# Reading the interface of a minibinder and a CENP-V/GFA protein

The target is a CENP-V/GFA domain-containing protein from Pseudomonadota: MNELAPNKISCLCGVVTLTTKPIKQQFTACHCGMCRRWGGGPLLAVDCGTEVQFDGDEFVAIYNSSEWAERGFCKKCGTHLFYRLKESREYQIPVGLFEEVVTLKFGLQVFIDRKPDYYTFADITQKMSEEEIYEMYKPKS

The starting design is a minibinder of 92 residues: GAHRTLFQMKMVMNDLWDAAFEKDDEELQELAEEVLKAQDGAKSEEEAIEAWKQFIHDAEEKIDDPEMQEMFRELKELLEEMEEEEEEEKKQ

Predicted structure:
């Protein structure tokens, strides 16, 4: 059983810490244009659900990046801390923030049709296009 | 159609693969990686379907967890649906 204990993760300068744990055994690369513009490359993140506890809240800046989502970062050092859905409060946490050993598999690439040509991951992953991602959010009727 | 069915198969497969990691089932993890490689290399939807049929054949006797059995059953049903849609499209 791989029941994970909560992880303590921090921004580069240490003034913000998060306590959370992945709810998936896999992390995802998002190749969409917004993620690439935000961080200088694809966003590599793991789903941590809604159970995220902050310490150092006063140093967390929030950018309202779209109609449905916002992005958090440390206002002191700039470290990107999360992508968060506004209504559900579900968090995607950059996988690189997890300093301790977390056994996560690179398992999924999304918006693969938006990936520029200048990089390619060698890993074998599931891949979904922008259209396929939107199909996941369509009503089932 | 077949397009919607394919994304549903990808969704179920991702959940199954995640469960394989959670249970530390290395053999099922490897089988899942092989079908993903075959899907990536497929030159037609027919080749992709054959890769999925091979995965089902290889994995069928290895799944004994109830949740994973449910996911596996769903995957088999989606594959059958996808085959039927392909056959109908070829008859046009």
């Amino acid at each position: 059983m791989n029941e994970l204990a909560p992880n303590k993760i921090s921004c580069l300068c240490g003034v913000v810490t998060l306590t959370t744990k992945p709810i998936k055994q896999q992390f995802t690369a998002c190749h969409c244009g917004m993620c690439r513009r935000w961080g200088g490359g694809p966003l590599l993140a793991v789903d941590c659900g809604t159970e995220v506890q902050f310490d150092g809240d006063e140093f967390v800046a929030i950018y309202n990046s779209s109609e449905w989502a916002e992005r958090g970062f440390c206002k002191k050092c700039g470290t990107h801390l999360f992508y968060r859905l506004k209504e559900s409060r579900e968090y995607q946490i950059p996988v690189g923030l997890f300093e301790e050993v977390v056994t996560l598999k690179f398992g999924l690439q999304v918006f693969i049709d938006r990936k520029p040509d200048y990089y390619t991951f060698a890993d074998i992953t599931q891949k979904m296009s922008e259209e396929e991602i939107y199909e996941m959010y369509k009503p089932k009727s | 159609g077949a397009h919607r069915t394919l994304f549903q198969m990808k969704m179920v497969m991702n959940d199954l693969w995640d469960a394989a990691f959670e249970k530390d089932d290395e053999e099922l993890q490897e089988l899942a990686e092989e079908v993903l490689k075959a899907q990536d290399g497929a030159k037609s939807e027919e080749e992709a379907i054959e890769a999925w049929k091979q995965f089902i054949h290889d994995a069928e006797e290895k799944i004994d967890d109830p949740e994973m059995q449910e996911m596996f059953r769903e995957l088999k049903e989606l594959l059958e649906e996808m085959e039927e849609e392909e056959e109908e499209e070829k008859k046009q």

The site spans several parts of the target: the segments K24 to Q26 and K105 to G107, a loop and strand from I124 to M128, and a helix bearing E131, E132, E135 and M136. Binder helix 1 runs across all of these, from R4 at the target's helix to E22 near target Q25 and N2. Binder helix 2 meets target K105 and the stretch from I124 to K127.

All structures here are computed, and each change in binding is a model's judgment of the interface, not a measurement. Each step makes one mutation in the template, meaning the best design so far, and only a variant that ranks higher replaces it.

## Helix 1 and its polar contacts

Step 1 changes R to H at position 4, and the rank stays about the same. Binder R4 forms a salt bridge with target E135, whereas the shorter, mostly neutral histidine only grazes that glutamate. This suggests that the bridge contributes little, as is common for charge pairs open to water. The template keeps R4.

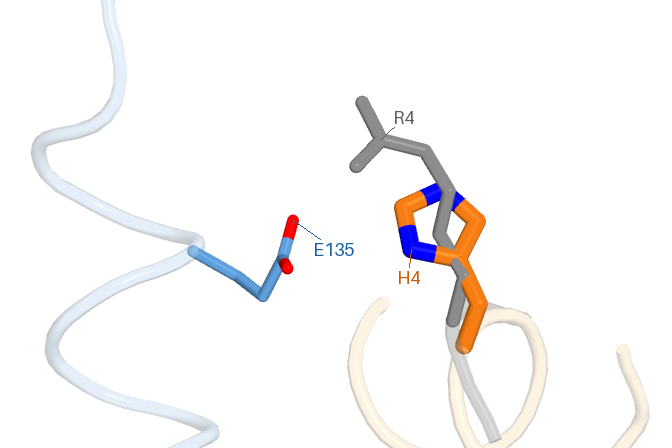
R to H at binder position 4, with the old side chain in gray, the new one in orange and target E135 in blue. Throughout, dashed lines are the polar contacts of just the one model drawn; the description keeps to bonds found in a majority of the models.

In step 2, D to Q at position 18 gives a poorer predicted binder. Binder D18 lies against target K24 and Q25 and hydrogen bonds to the backbone of Q25 and Q26, as well as to the Q26 side chain. Of these bonds, glutamine keeps only the one to Q25. Binder N14 also loses its backbone bond to target Q26, and new contacts at binder R4 and W17 do not compensate. A short carboxylate probably fits this segment better than a longer, neutral amide, and D18 stays.

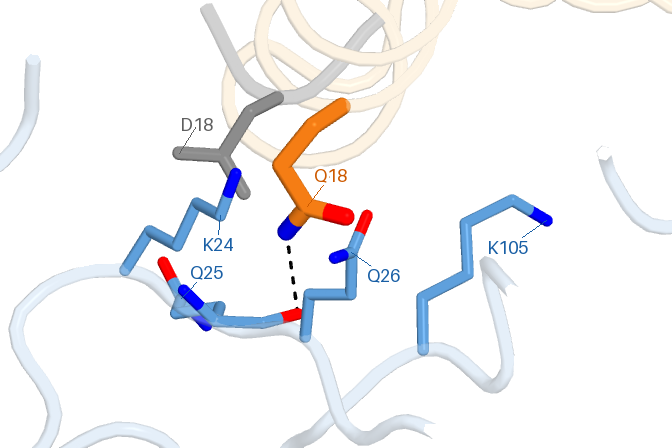
D to Q at binder position 18, with target K24, Q25, Q26 and K105.

Step 3, E to W at position 22, leaves predicted binding essentially unchanged. Binder E22 rests against target Q25 and makes a backbone hydrogen bond to N2. Tryptophan gives up that bond and spreads over target N2, E3, L4, K24 and Q25, while binder W17 loses contact with target K105. Covering more of the target's possibly mobile N-terminus brings no net gain, so the mutation is dropped.

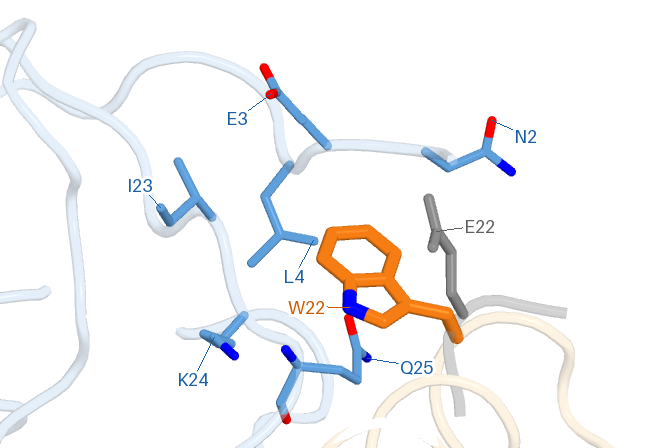
E to W at binder position 22, with target N2 to L4 and I23 to Q25.

## The binder's fold and the target's strand

Step 4 changes D to Y at position 58, and the design ranks far lower. Binder D58, in helix 3, has no stable contact with the target, yet with tyrosine there the binder can no longer be placed reliably. The contacts do not explain this, though an effect on the binder's own fold is possible. D58 is retained.

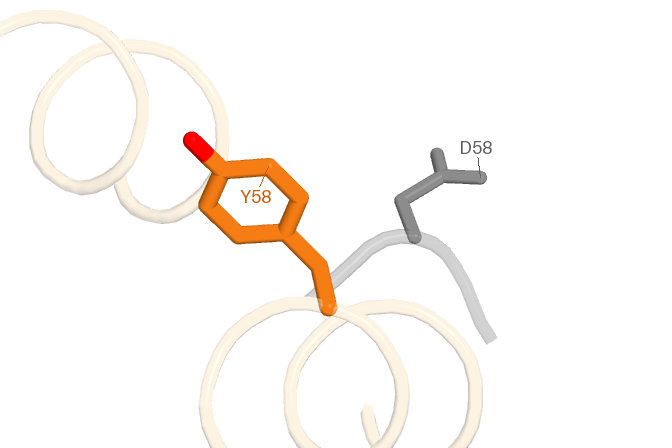
D to Y at binder position 58, with no target residue near enough to be drawn.

With K to H at position 10, in step 5, the modelled interaction gets much weaker. Binder K10 lies along target Q126, M128 and E132, hydrogen bonds to the K127 backbone and forms a salt bridge with E132. The histidine variant has no dependable binding geometry. Lysine's reach and charge seem to let it engage the target's strand and helix together, which a short ring would struggle to do. The template keeps K10.

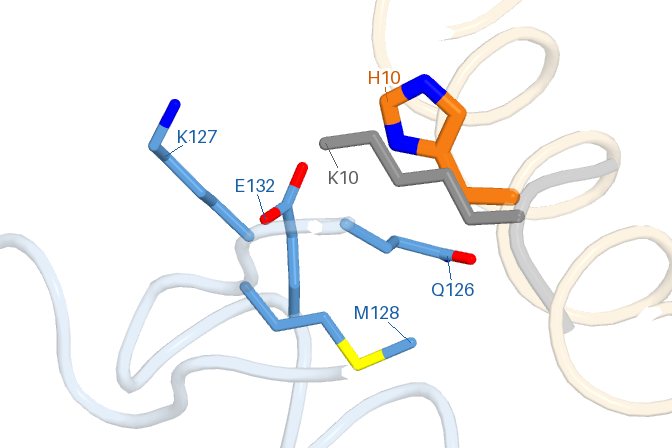
K to H at binder position 10, with target Q126, K127, M128 and E132.

Step 6, Q to N at position 39, is predicted to impair binding. From helix 2, binder Q39 hydrogen bonds to target Q126. Asparagine offers the same amide on a side chain one carbon shorter and makes no lasting contact, apparently for lack of reach. Binder M11 also leaves target M128, and binder D18 loses its bond to the target Q26 side chain, so the cost may be spread across the interface. Q39 stays.

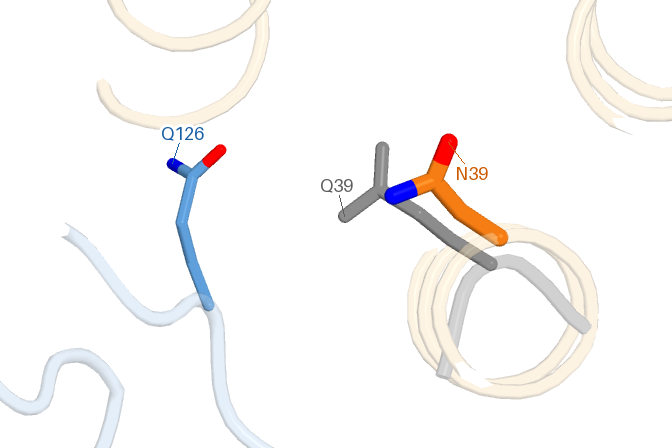
Q to N at binder position 39, with target Q126.

In step 7, M to R at position 13 yields a much poorer predicted binder. Binder M13, in helix 1, only brushes target Q126, and the arginine variant settles into no clear arrangement on the target. So faint a contact cannot account for the drop. Methionine may support packing within the binder that a charged group would disturb. It remains in the template.

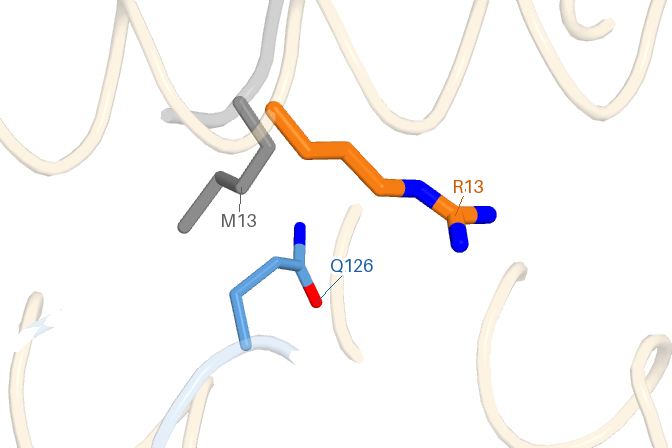
M to R at binder position 13, with target Q126.

## The two ends of helix 1

Step 8 changes H to L at position 3, and the variant ranks level with the template. Binder H3 has no consistent partner on the target, while leucine leans against target E131 and E132. The added contact brings no evident benefit in this setting, and the template is still the starting design.

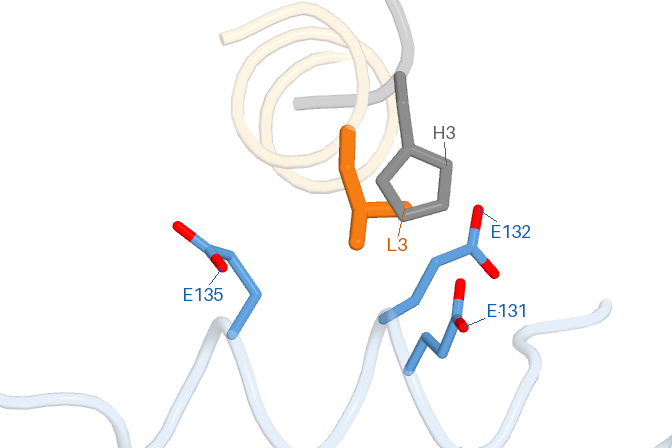
H to L at binder position 3, with target E131, E132 and E135.

Step 9, F to I at position 21, is predicted to improve binding. Binder F21 sits against target Q25, Q26 and K105, with a backbone hydrogen bond to N2. Isoleucine keeps the same packing partners, without that bond in this model. No new contact explains the gain, but a compact aliphatic group may fit among these long polar side chains more easily than a ring. I21 enters the template.

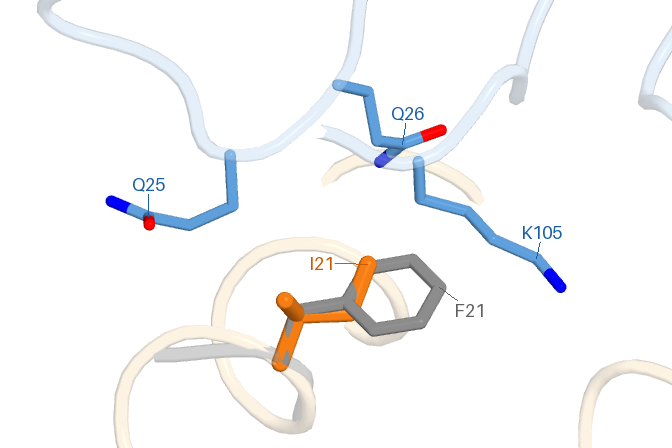
F to I at binder position 21, with target Q25, Q26 and K105.

In step 10, E to K at position 22 makes no appreciable difference to the rank. Both side chains lie against target Q25, although with lysine binder L36 loses contact with target I124. Glutamate, tryptophan and lysine are all tolerated, which suggests that neither charge nor size matters much here. The template keeps E22.

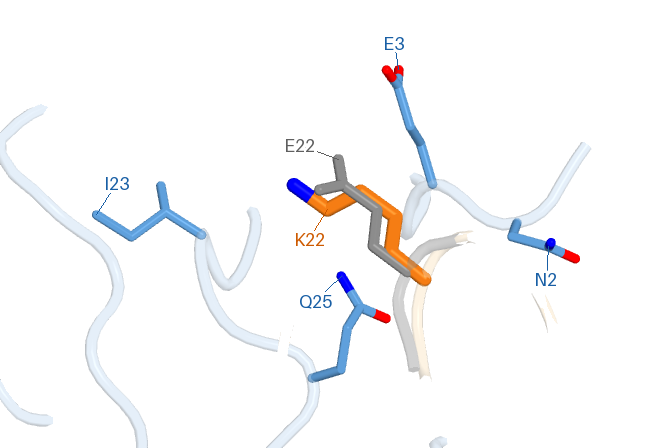
E to K at binder position 22, with target N2, E3, I23 and Q25.

## Along the target from I124 to E135

Step 11 changes L to W at position 36, and the modelled interaction gets stronger. In helix 2, both residues cover target I124, T125 and Q126, and the broad indole plausibly covers them more fully. The surroundings shift too: target K105 trades its salt bridge with binder E33 for a hydrogen bond with binder Q29, and binder I21 leaves target Q26. Binder Q39 loses its hydrogen bond to target Q126, so that bond appears dispensable here, despite step 6. W36 is carried forward with I21.

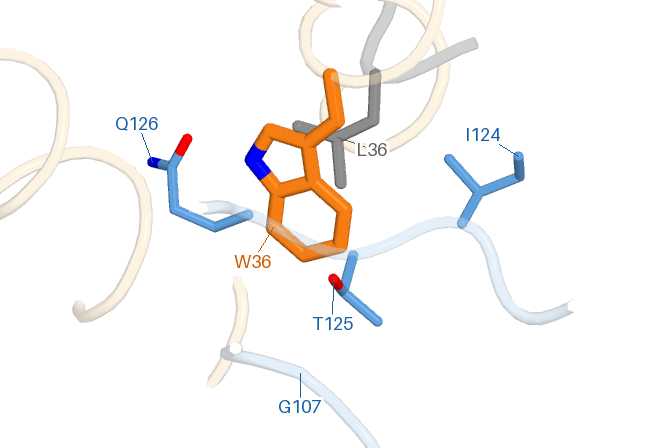
L to W at binder position 36, with target G107, I124, T125 and Q126.

Step 12 returns to H to L at position 3, and the design ranks higher. In this template binder H3 skims target E131, E132 and E135, whereas leucine settles against E131. Leucine favors helices and can pack against the aliphatic part of a glutamate, but that is equally true in step 8, where it brings no gain. The templates differ by I21 and W36, which may seat the binder so that this contact becomes useful. L3 joins the template.

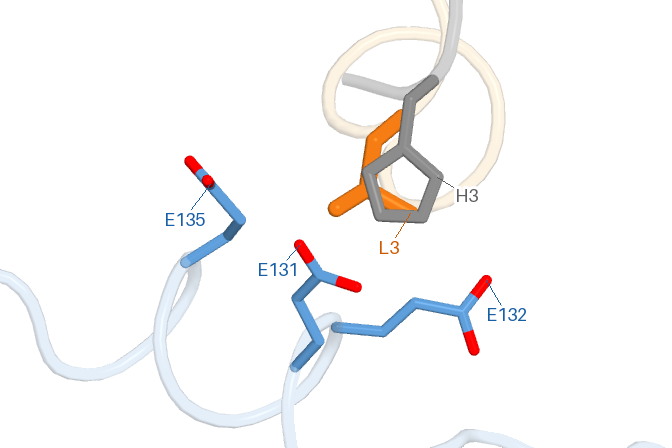
H to L at binder position 3, beside target E131, E132 and E135.

In step 13, D to K at position 40 is predicted to impair binding severely. Binder D40, in helix 2, forms a salt bridge with target K127, and after the mutation the model finds no trustworthy placement for the binder. The likely cause is that an attractive pair becomes two neighboring positive charges. Compare binder position 22, where a charge reversal against a neutral glutamine is tolerated. D40 is retained.

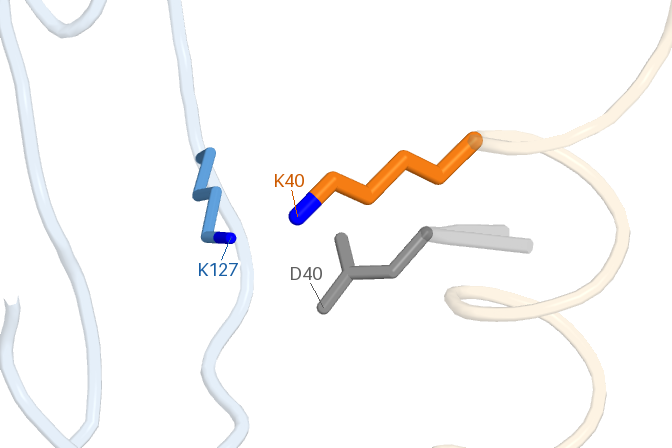
D to K at binder position 40, with target K127.

## Around the target's N-terminal region

Step 14 tries D to Q at position 18 on the current template, and the variant ranks lower. Glutamine preserves the packing against target K24 and Q25 and the bond to the Q25 backbone, but again loses aspartate's hydrogen bonds to Q26. Binder Q29 also lets go of target K105. Gains elsewhere, including a salt bridge from binder D15 to target K24, do not offset this. The same result on two templates points to the bonds with target Q26 as important, and D18 stays.

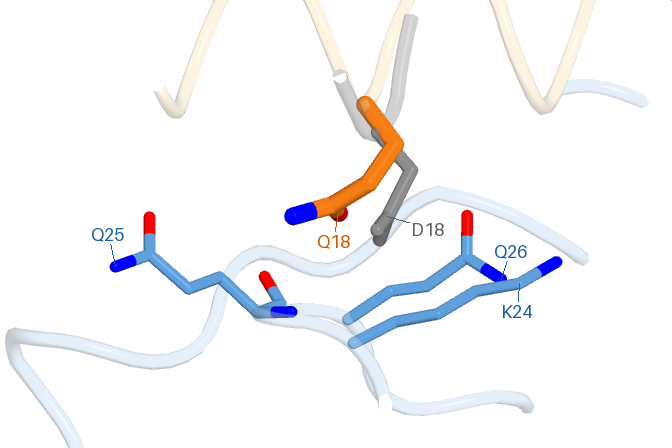
D to Q at binder position 18, with target K24, Q25 and Q26.

With D to L at position 24, in step 15, the modelled interaction gets weaker. Neither residue, in this binder loop, holds a contact with the target. Binder R4 and N14 even gain hydrogen bonds to the backbone of target E135 and G107, respectively, so the contacts leave the result unexplained. Aspartate often stabilizes turns and helix starts, and it may do so here. The template keeps it.

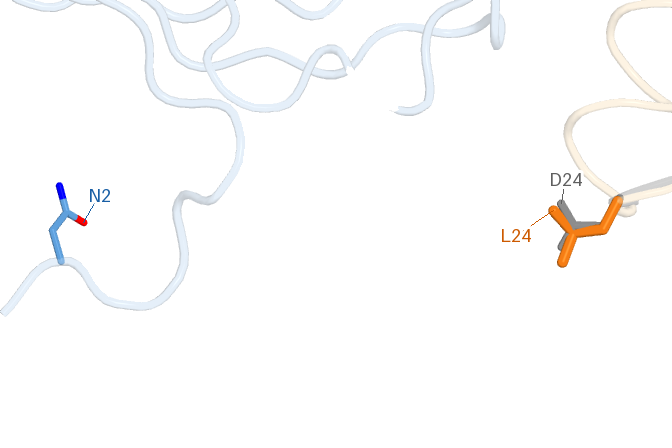
D to L at binder position 24, with target N2.

## Hydrophobic surfaces on the target

Step 16 changes K to M at position 37, and predicted binding holds about steady. Both side chains rest against target I124, suggesting that lysine's hydrocarbon stem already supplies what methionine offers. Meanwhile binder R4 exchanges its salt bridge with target E135 for a hydrogen bond to that residue's backbone. The mutation is not adopted.

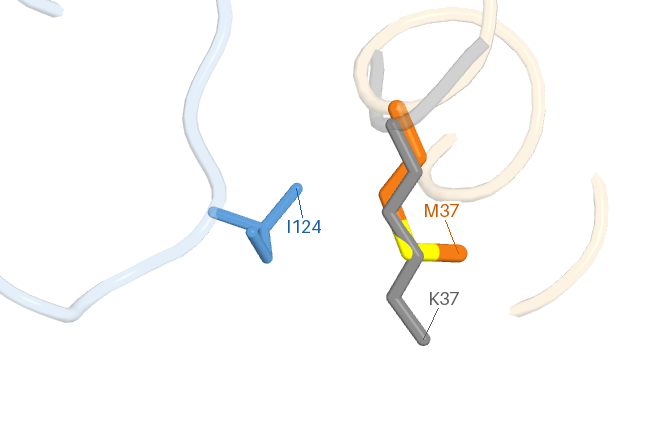
K to M at binder position 37, with target I124.

In step 17, F to V at position 7 gives a better predicted binder. Binder F7, in helix 1, contacts target M128, E132 and M136, while valine contacts E132, E135 and M136, all on the target's helix. Binder R4 gains packing against target E135, and binder K10 loses it against target M128. The smaller side chain may let the two helices sit together more comfortably. V7 is kept.

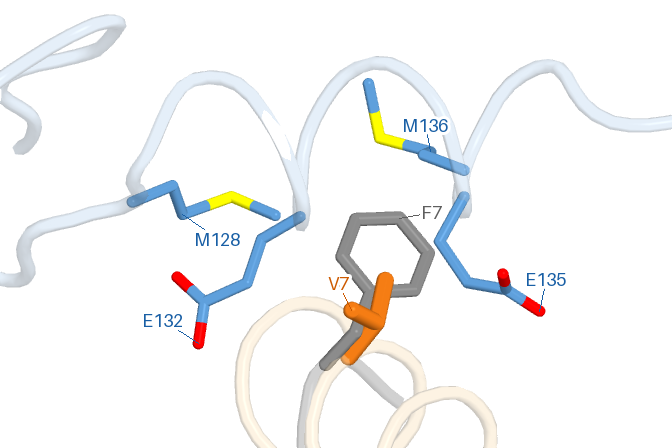
F to V at binder position 7, with target M128, E132, E135 and M136.

## The interface as a whole

The best design combines H to L at position 3, F to V at position 7, F to I at position 21 and L to W at position 36. It ranks far higher than the starting design, and its interface is predicted with confidence.

Its sequence is: GALRTLVQMKMVMNDLWDAAIEKDDEELQELAEEVWKAQDGAKSEEEAIEAWKQFIHDAEEKIDDPEMQEMFRELKELLEEMEEEEEEEKKQ

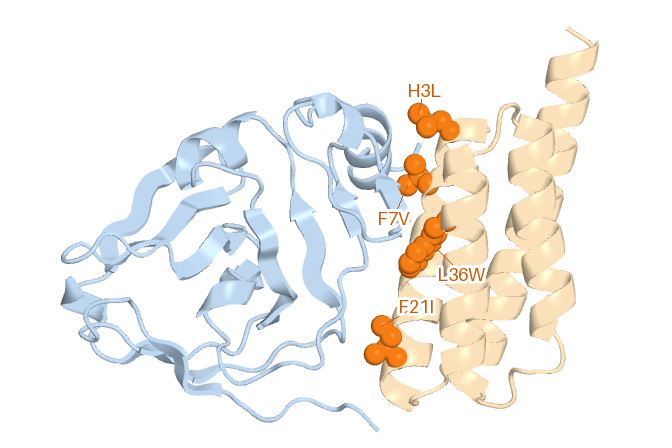
The whole final complex, with the target in pale blue, the binder in pale orange and the side chains that differ from the start as orange spheres.

The predictions favor a binder anchored by well-matched charged side chains. Binder K10 supplies the length and positive charge to reach target E132 and the K127 backbone. Binder D18 offers a short carboxylate to target Q25 and Q26, and binder D40 sets a negative charge against target K127. Binder M11, N14 and W17 also lie in the interface, though no mutation tests them.

Around these anchors, the predictions favor hydrophobic side chains sized to their location: compact valine at position 7 against the target's helix, isoleucine at 21 against target Q25 and K105, and broad tryptophan at 36 over target I124 to Q126. Leucine at position 3 is predicted to help once binder I21 and W36 are present. Binder positions 4, 22 and 37 tolerate the replacements tried.

In the binder, the predictions argue against histidine at position 10, a longer neutral amide at 18, a shorter amide at 39 and a positive charge at 40. They also favor preserving binder M13, D24 and D58, where the mutations tried weaken predicted binding even though these residues have little or no contact with the target.